The target is Regulator, from Gammaproteobacteria.

Target sequence: MKNDIGQRLREERERLGLSQVAMSDIGGVKKLTQLRYEKGDSFPDAAYLSALSRFGLDVQYVVLGIHSPENL

Starting antibody Fv, numbered sequentially along each chain: VH: QVQLVQSGAEVKKPGASVKVSCKASGYTYTRDYISWVRQAPGQGIEWMGWIIINNGITNYAQKVQGRVTMTTDRSTSTAYMDLRSLRSDDTAVYYCARLDDYPRYDGNPNSRRVVWGQGTTVTVSS VL: DVVMTQSPLSLPVTLGQPASISCRSSQSVVNSDGYIQLNWFQQRPGQSPRRLIYKTSNRDSGVPDRFSGSGSGTDFTLKISRVEAEDVGFYYCMQRQDFLATFGGGTKVEIK

Backbone model:
């Protein structure tokens, strides 16, 4: 669901200790776009998710609501 | 339970370098940050930086920028902190820590805990 | 950089009495989107620190309810409602934002 993705994106941003400005900079979008993503008004694209995954974003959780498994 | 186990104490002379290891046991959340801090005798805690185990991306505190290198060995779930050009004021207990500190909504109460290593004493003396 | 200033530096307390520790930041740790990552850690003598409080006022798992956190902006407080012998040690506030972390200078709590 749109709202669920936005909410989980905000959860992950808070887990990572990032402001909306910092996360939007990593993701290559404006702060207003970041705000829309977190509200569920639009969706992050693959480039955004790929960039954030390098900085610890759990893409599977954001998109699917299922936490990624731990690698041992 | 996740534990962080650090290498043993070191005694060094000024100008030398030290490499402290930090092995995660139990389980590793590979997207998590491993932070490094230090605590000089009788002093507070100073943050040195962090590294992401999965891909080796680092961020260093400005005070130690240029003298520190943090690395990982993903296959052994071990993080390393290498501090070069040691000075007497680098004498401290060095800690690694997992400071991803918010509970996740996955229903597992243990999935997102703050964890500290036991500390590694580094003494730099002439 | 953000500077975190704690007071008092030393806090002798009587068992069973309340204790209060203050932490002040040089800049607001609440950014324009309302985000706050202010934490409190306890370090007992000879031990690694452990987290007590996250996000200003949330107790971590297993932390007794005699510990509470409050504050906003630049001013934050950790309170112990009734000090017990096991509460001896150092207490640190920490803020984390945008890949940076800053600890306060610490407050030593001891029984008088």

The structures and binding effects described here may be plausible, but all are computed and none is measured.

## Candidate 1

The parent sequence is the best design so far, replaced only when a candidate beats it. For now it is the starting design, whose placement on the target is uncertain. Does heavy Y105P/light Y35S, in CDR-H3 and CDR-L1, sacrifice binding strength?

Prediction: Yes, strength is sacrificed. Two aromatic rings go and proline constrains the backbone, but with no reliable pose the cause stays open.

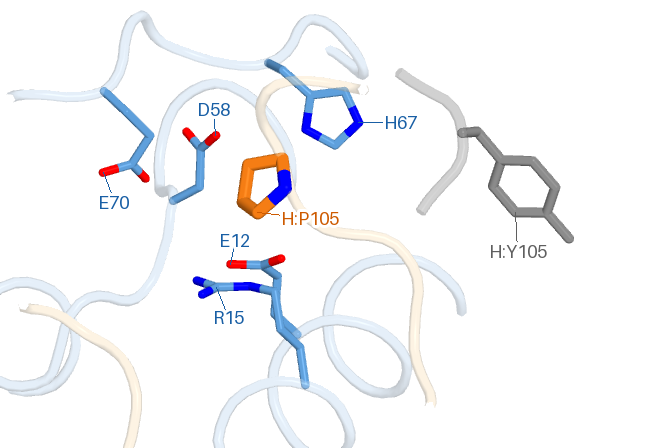
Heavy Y105P (old side chain gray, new orange) near target Glu12, Arg15 and Glu70 (blue), with the old binder overlaid on the new pose. These views use one predicted model apiece and draw its polar contacts as dashes; a bond that most other predictions lack is treated as absent in the text.

## Candidate 2

Light Gln97, in CDR-L3, has no established contacts. What is the net effect on binding of light Q97V?

Prediction: Essentially none. Trading a polar amide for a branched hydrocarbon leaves the pose unresolved.

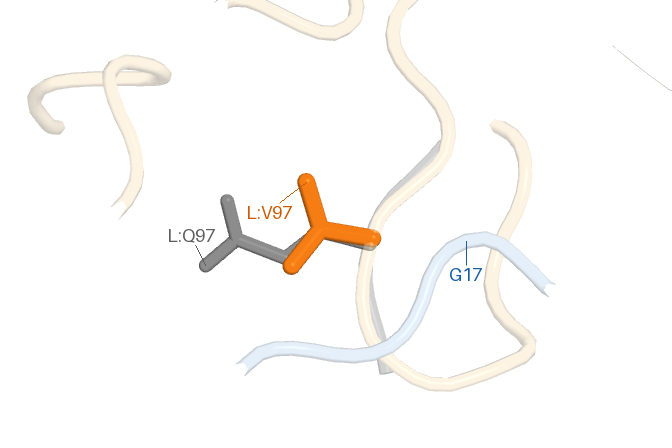
Light Q97V near target Gly17.

## Candidate 3

Suppose someone swaps in light D33N/F99L, at unplaced positions in CDR-L1 and CDR-L3. Would that upgrade binding?

Prediction: No, a downgrade. The pose remains uncertain, and either the lost charge or the lost ring could be responsible.

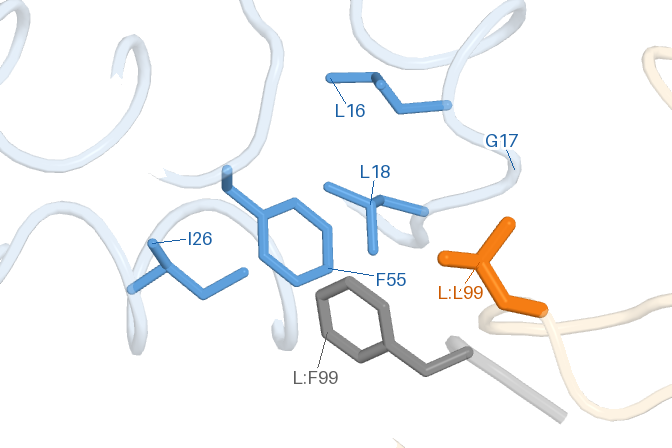
Light F99L near target Leu18, Ile26 and Phe55.

## Candidate 4

Light Asp33 has no known partner. Does light D33Y give better affinity than the parent sequence has?

Prediction: No, poorer affinity. No dependable contacts emerge, though the position may prefer a small acid to a bulky ring.

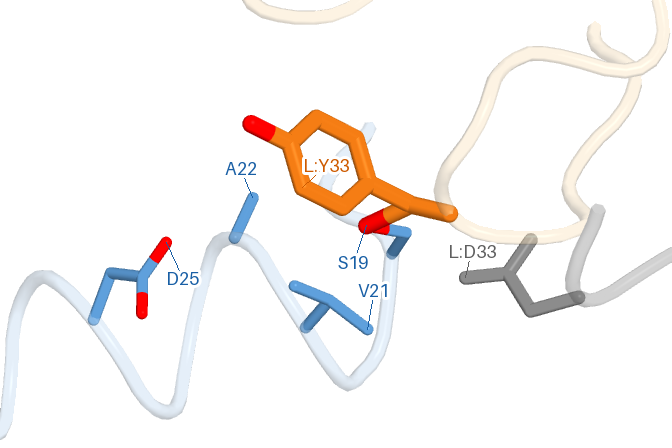
Light D33Y near target Ser19, Val21 and Asp25, with the old binder overlaid on the new pose.

## Candidate 5

Does heavy D106S/light D98E, changing unplaced aspartates in CDR-H3 and CDR-L3, sacrifice binding strength?

Prediction: Yes, it does. One acid is removed and the other lengthened, and the unsettled structure cannot separate their effects.

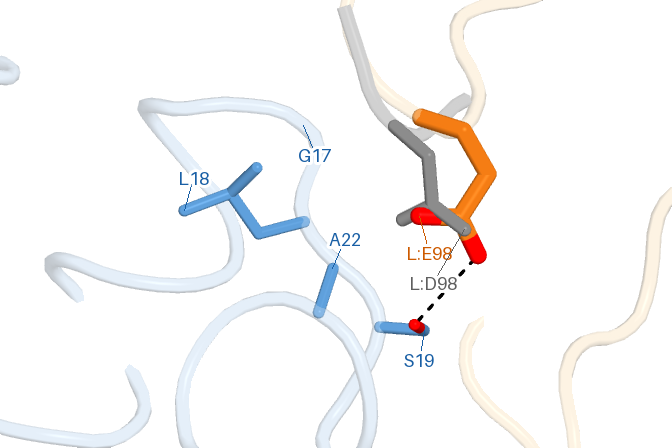
Light D98E near target Gly17, Ser19 and Ala22.

## Candidate 6

Heavy Gly26 in CDR-H1 and heavy Ile52 in CDR-H2 lack defined contacts. What is the net effect of heavy G26D/I52V?

Prediction: A net loss in binding. Less backbone freedom or less hydrophobic surface might matter, but no firm pose supports either explanation.

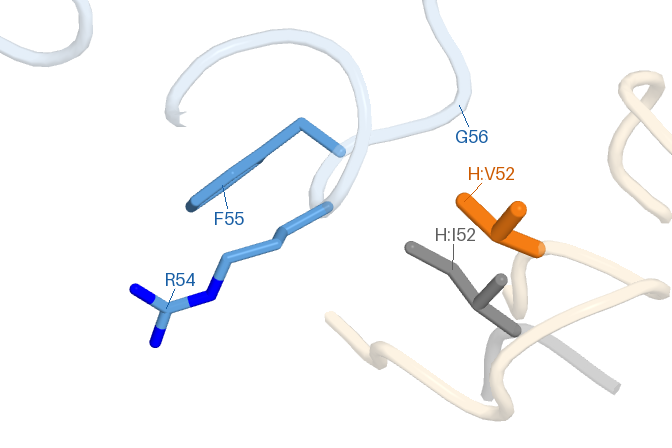
Heavy I52V near target Arg54 and Phe55.

## Candidate 7

Suppose light Tyr35, still unplaced, alone is edited, giving light Y35T. Would that upgrade binding?

Prediction: No, a downgrade. The placement stays doubtful, but threonine may simply be too short here.

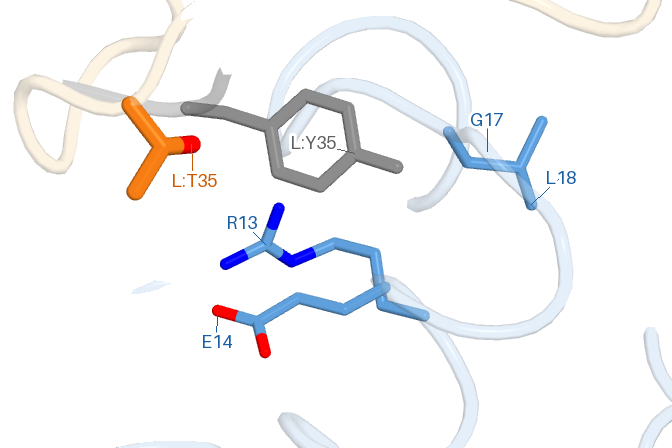
Light Y35T near target Arg13, Glu14 and Leu18.

## Candidate 8

Does light D33E/Y35F, at two CDR-L1 positions without established partners, give better affinity than the parent sequence has?

Prediction: No, poorer affinity. Both edits are conservative, adding a methylene and removing a hydroxyl, and no trustworthy contacts explain the loss.

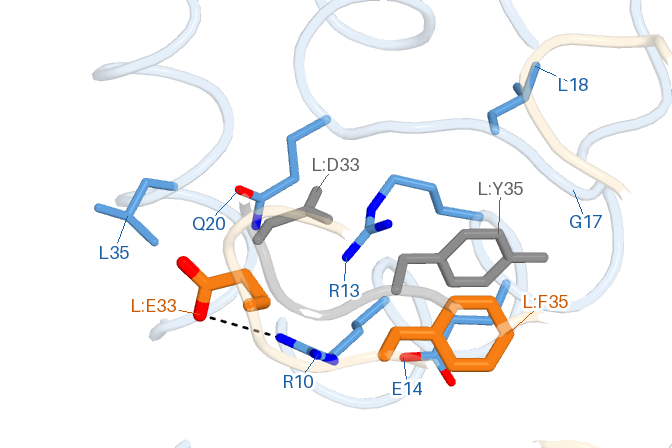
Light D33E/Y35F near target Arg10, Arg13, Glu14 and Gln20.

## Candidate 9

Light Ser32, also in CDR-L1, has no assigned contacts. Does light S32D sacrifice binding strength?

Prediction: No, strength improves. A credible pose appears, with light Asp32 forming a salt bridge to target Lys31. That charge pair, unavailable to serine, probably helps anchor the loop. This candidate becomes the parent sequence.

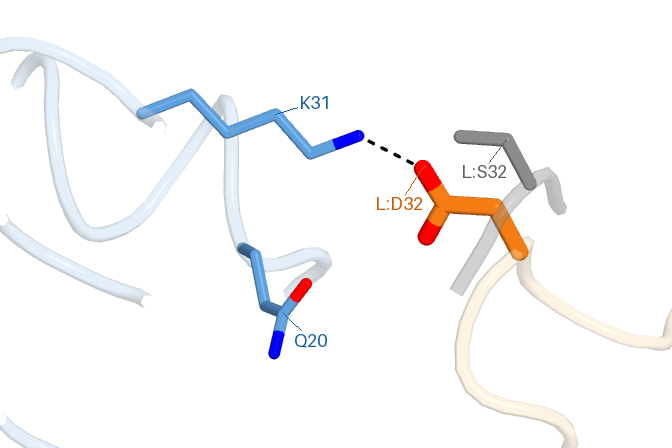
Light S32D near target Gln20 and Lys31.

## Candidate 10

Light Arg96, in CDR-L3, hydrogen-bonds to the backbone of target Arg15. What is the net effect of light R96V?

Prediction: A net loss in binding. Valine only grazes target Gly17, and its side chain cannot donate a hydrogen bond. That apparently outweighs new packing by light Asp32 and Asp33, and relief of a like-charge approach between heavy Arg112 and target Arg15.

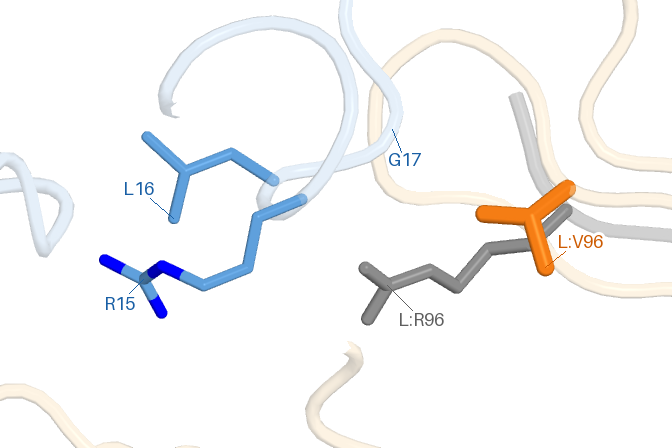
Light R96V near target Arg15, Leu16 and Gly17.

## Candidate 11

Light Asp98 pairs its backbone with target Gly17, hydrogen-bonds to the backbone and side chain of target Ser19, and rests against target Ala22. Would swapping in light D98I upgrade binding?

Prediction: No, a large downgrade. The pose becomes unreliable, probably because isoleucine's hydrocarbon cannot replace the hydrogen bonds to target Ser19.

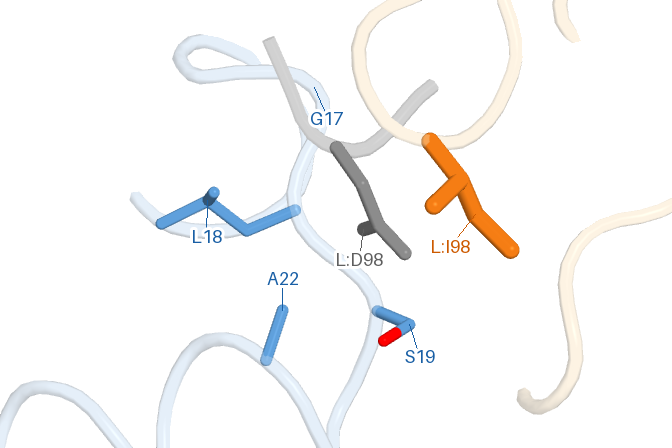
Light D98I near target Gly17, Ser19 and Ala22.

## Candidate 12

Light Tyr35 now lies against target Glu14 and Leu18 and hydrogen-bonds to the backbone at target Gly17 and Leu18. Does light Y35K give better affinity than the parent sequence has?

Prediction: No, about equal affinity. Lysine still meets target Glu14 but loses those hydrogen bonds and approaches positively charged target Arg10. Gains elsewhere, including a salt bridge from heavy Asp32 to target Arg15, may compensate. The edit is not kept.

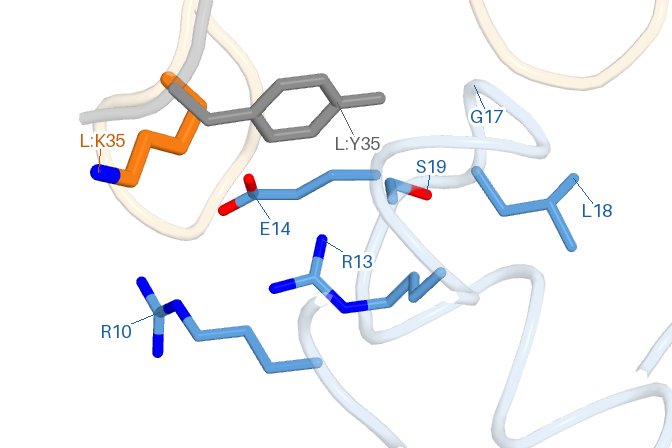
Light Y35K near target Arg10, Glu14 and Leu18.

## Candidate 13

Heavy Tyr33, in CDR-H1, contacts target Leu16 and Phe55 and hydrogen-bonds to the latter's backbone. Light Asn31, in CDR-L1, brushes target Ser19. Does heavy Y33E/light N31H sacrifice binding strength?

Prediction: Yes, severely, and the pose is no longer dependable. A charged glutamate beside hydrophobic residues is a plausible cause, although neither edit is tested alone.

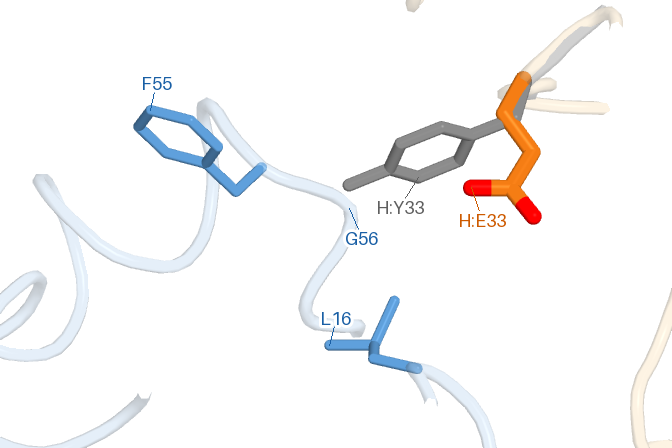
Heavy Y33E near target Leu16 and Phe55, with the variant overlaid on the earlier pose.

## Candidate 14

Light Asp98 holds the target's Gly17 to Ser19 loop through hydrogen bonds. What is the net effect of light D98N?

Prediction: A net loss in binding, with an uncertain pose. Asparagine keeps the size and polarity, perhaps why it costs less than isoleucine. The missing charge may matter because target Ser19 leads into a helix, whose amino end favors nearby acids.

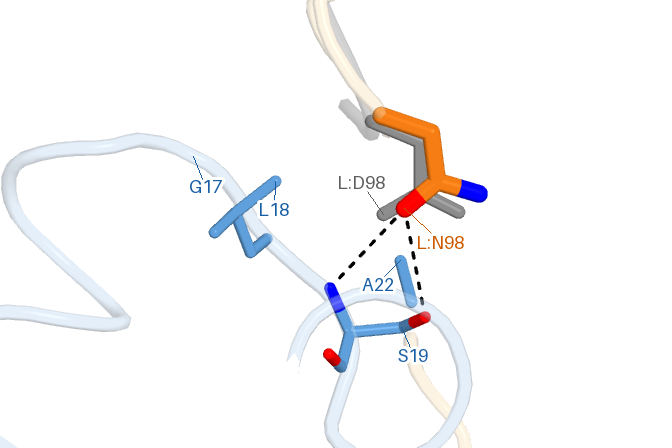
Light D98N near target Gly17, Ser19 and Ala22.

## Candidate 15

In CDR-H3, heavy Asp101 skims target Glu14, Arg15 and Gly17, while heavy Ser111 just reaches target Glu70. Suppose someone swaps in heavy D101Y/S111I. Would that upgrade binding?

Prediction: No, more of a wash. Tyrosine only brushes target Arg15, and isoleucine target Glu70, so the extra bulk seems to find little use. Neither edit is kept.

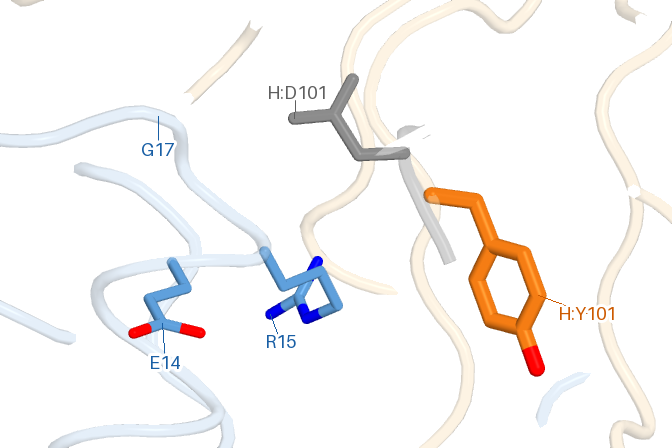
Heavy D101Y near target Glu14, Arg15 and Gly17.

## Candidate 16

Heavy Tyr33 offers packing against target Leu16 and Phe55, plus a hydrogen bond to the Phe55 backbone. Does heavy Y33H give better affinity than the parent sequence has?

Prediction: Yes, better affinity. Histidine keeps the hydrogen bond but gives up the packing, so contacts alone do not explain the gain. Perhaps a smaller ring donates that bond more comfortably, something charged glutamate could not do at all. The edit joins the parent sequence.

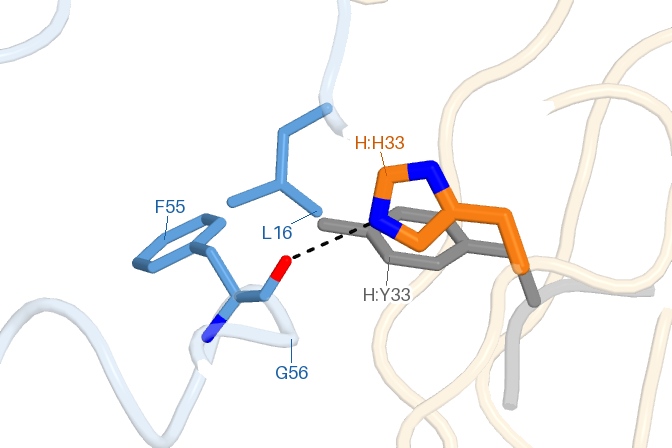
Heavy Y33H near target Leu16, Phe55 and Gly56.

## Candidate 17

In the current parent sequence, light Asn31 rests on target Ser19 and light Tyr35 on target Glu14. Does light N31F/Y35H sacrifice binding strength?

Prediction: No, strength improves greatly. Light Phe31 spreads across target Gly17, Leu18 and Ser19, while light His35 stays against target Glu14. Light Arg96 loses a hydrogen bond to the backbone of target Leu16. Broader coverage of the loop may help, but this candidate cannot divide the credit. Both edits are carried forward.

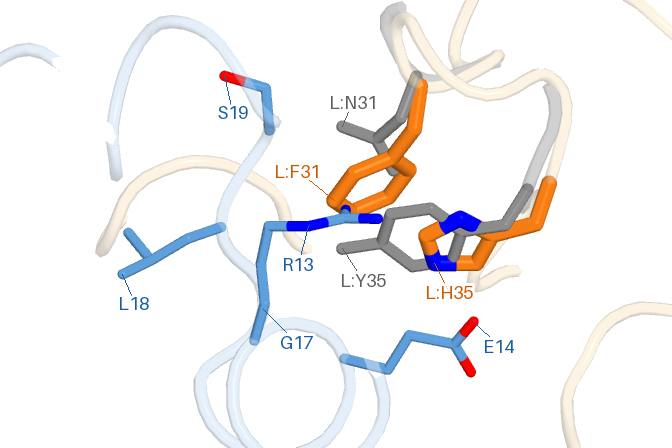
Light N31F/Y35H near target Glu14, Gly17, Leu18 and Ser19.

## Candidate 18

Light His35 sits against target Glu14. What is the net effect of light H35Y, which restores tyrosine while keeping light Phe31?

Prediction: A large net loss in binding. Tyrosine also touches target Glu14, and light Arg96 regains its bond to target Leu16. However, light Lys55 loses its salt bridge to target Glu14, and heavy Thr28 loses contact with target Leu72. Histidine therefore matters in this background, possibly by letting its neighbors seat properly.

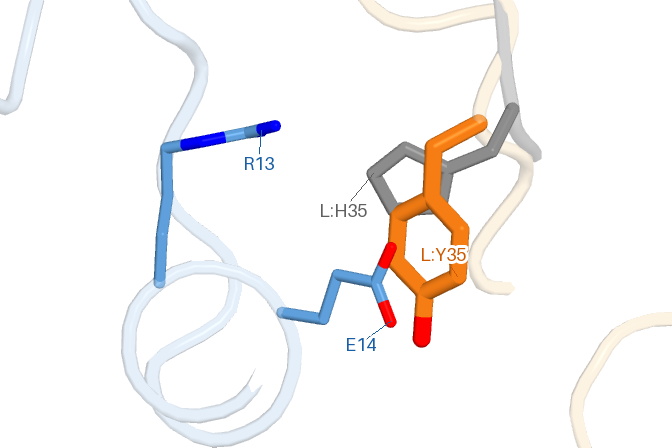
Light H35Y near target Arg13 and Glu14.

## What this target wants

The best design is candidate 17, carrying heavy Y33H and light N31F/S32D/Y35H. It has a confidently modelled interface and is predicted to bind far better than the start.

Final sequence: VH: QVQLVQSGAEVKKPGASVKVSCKASGYTYTRDHISWVRQAPGQGIEWMGWIIINNGITNYAQKVQGRVTMTTDRSTSTAYMDLRSLRSDDTAVYYCARLDDYPRYDGNPNSRRVVWGQGTTVTVSS VL: DVVMTQSPLSLPVTLGQPASISCRSSQSVVFDDGHIQLNWFQQRPGQSPRRLIYKTSNRDSGVPDRFSGSGSGTDFTLKISRVEAEDVGFYYCMQRQDFLATFGGGTKVEIK

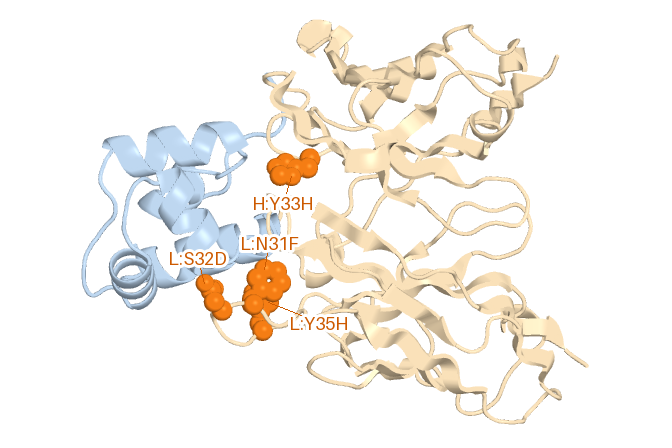
The final complex, with the target pale blue, the binder pale orange and side chains that differ from the start as orange spheres.

The predictions favor a close hold on the target's loop from Gly17 to Ser19, with aspartate at light 98 for hydrogen bonds and, less certainly, phenylalanine at light 31 for packing. Nearby, they favor an acid at light 32 facing target Lys31, a long donor at light 96 reaching the target Arg15 backbone, and histidine at light 35 beside target Glu14.

Around target Phe55, they favor histidine at heavy 33 as a compact donor to the backbone, while heavy Ile52, heavy Ile57 and light Phe99 supply hydrophobic contact. Modelled salt bridges also join light Asp33 to target Arg13, light Lys55 to target Glu14, heavy Asp32 to target Arg15 and heavy Arg104 to target Glu70.

The predictions argue against neutralizing light Asp98, putting hydrocarbons in place of the hydrogen-bonding side chains at light 96 and 98, placing tyrosine at light 33, or returning light 35 to tyrosine alongside light Phe31. An acid at heavy 33 is suspect, and added bulk at heavy 101 and 111 brings no computed benefit.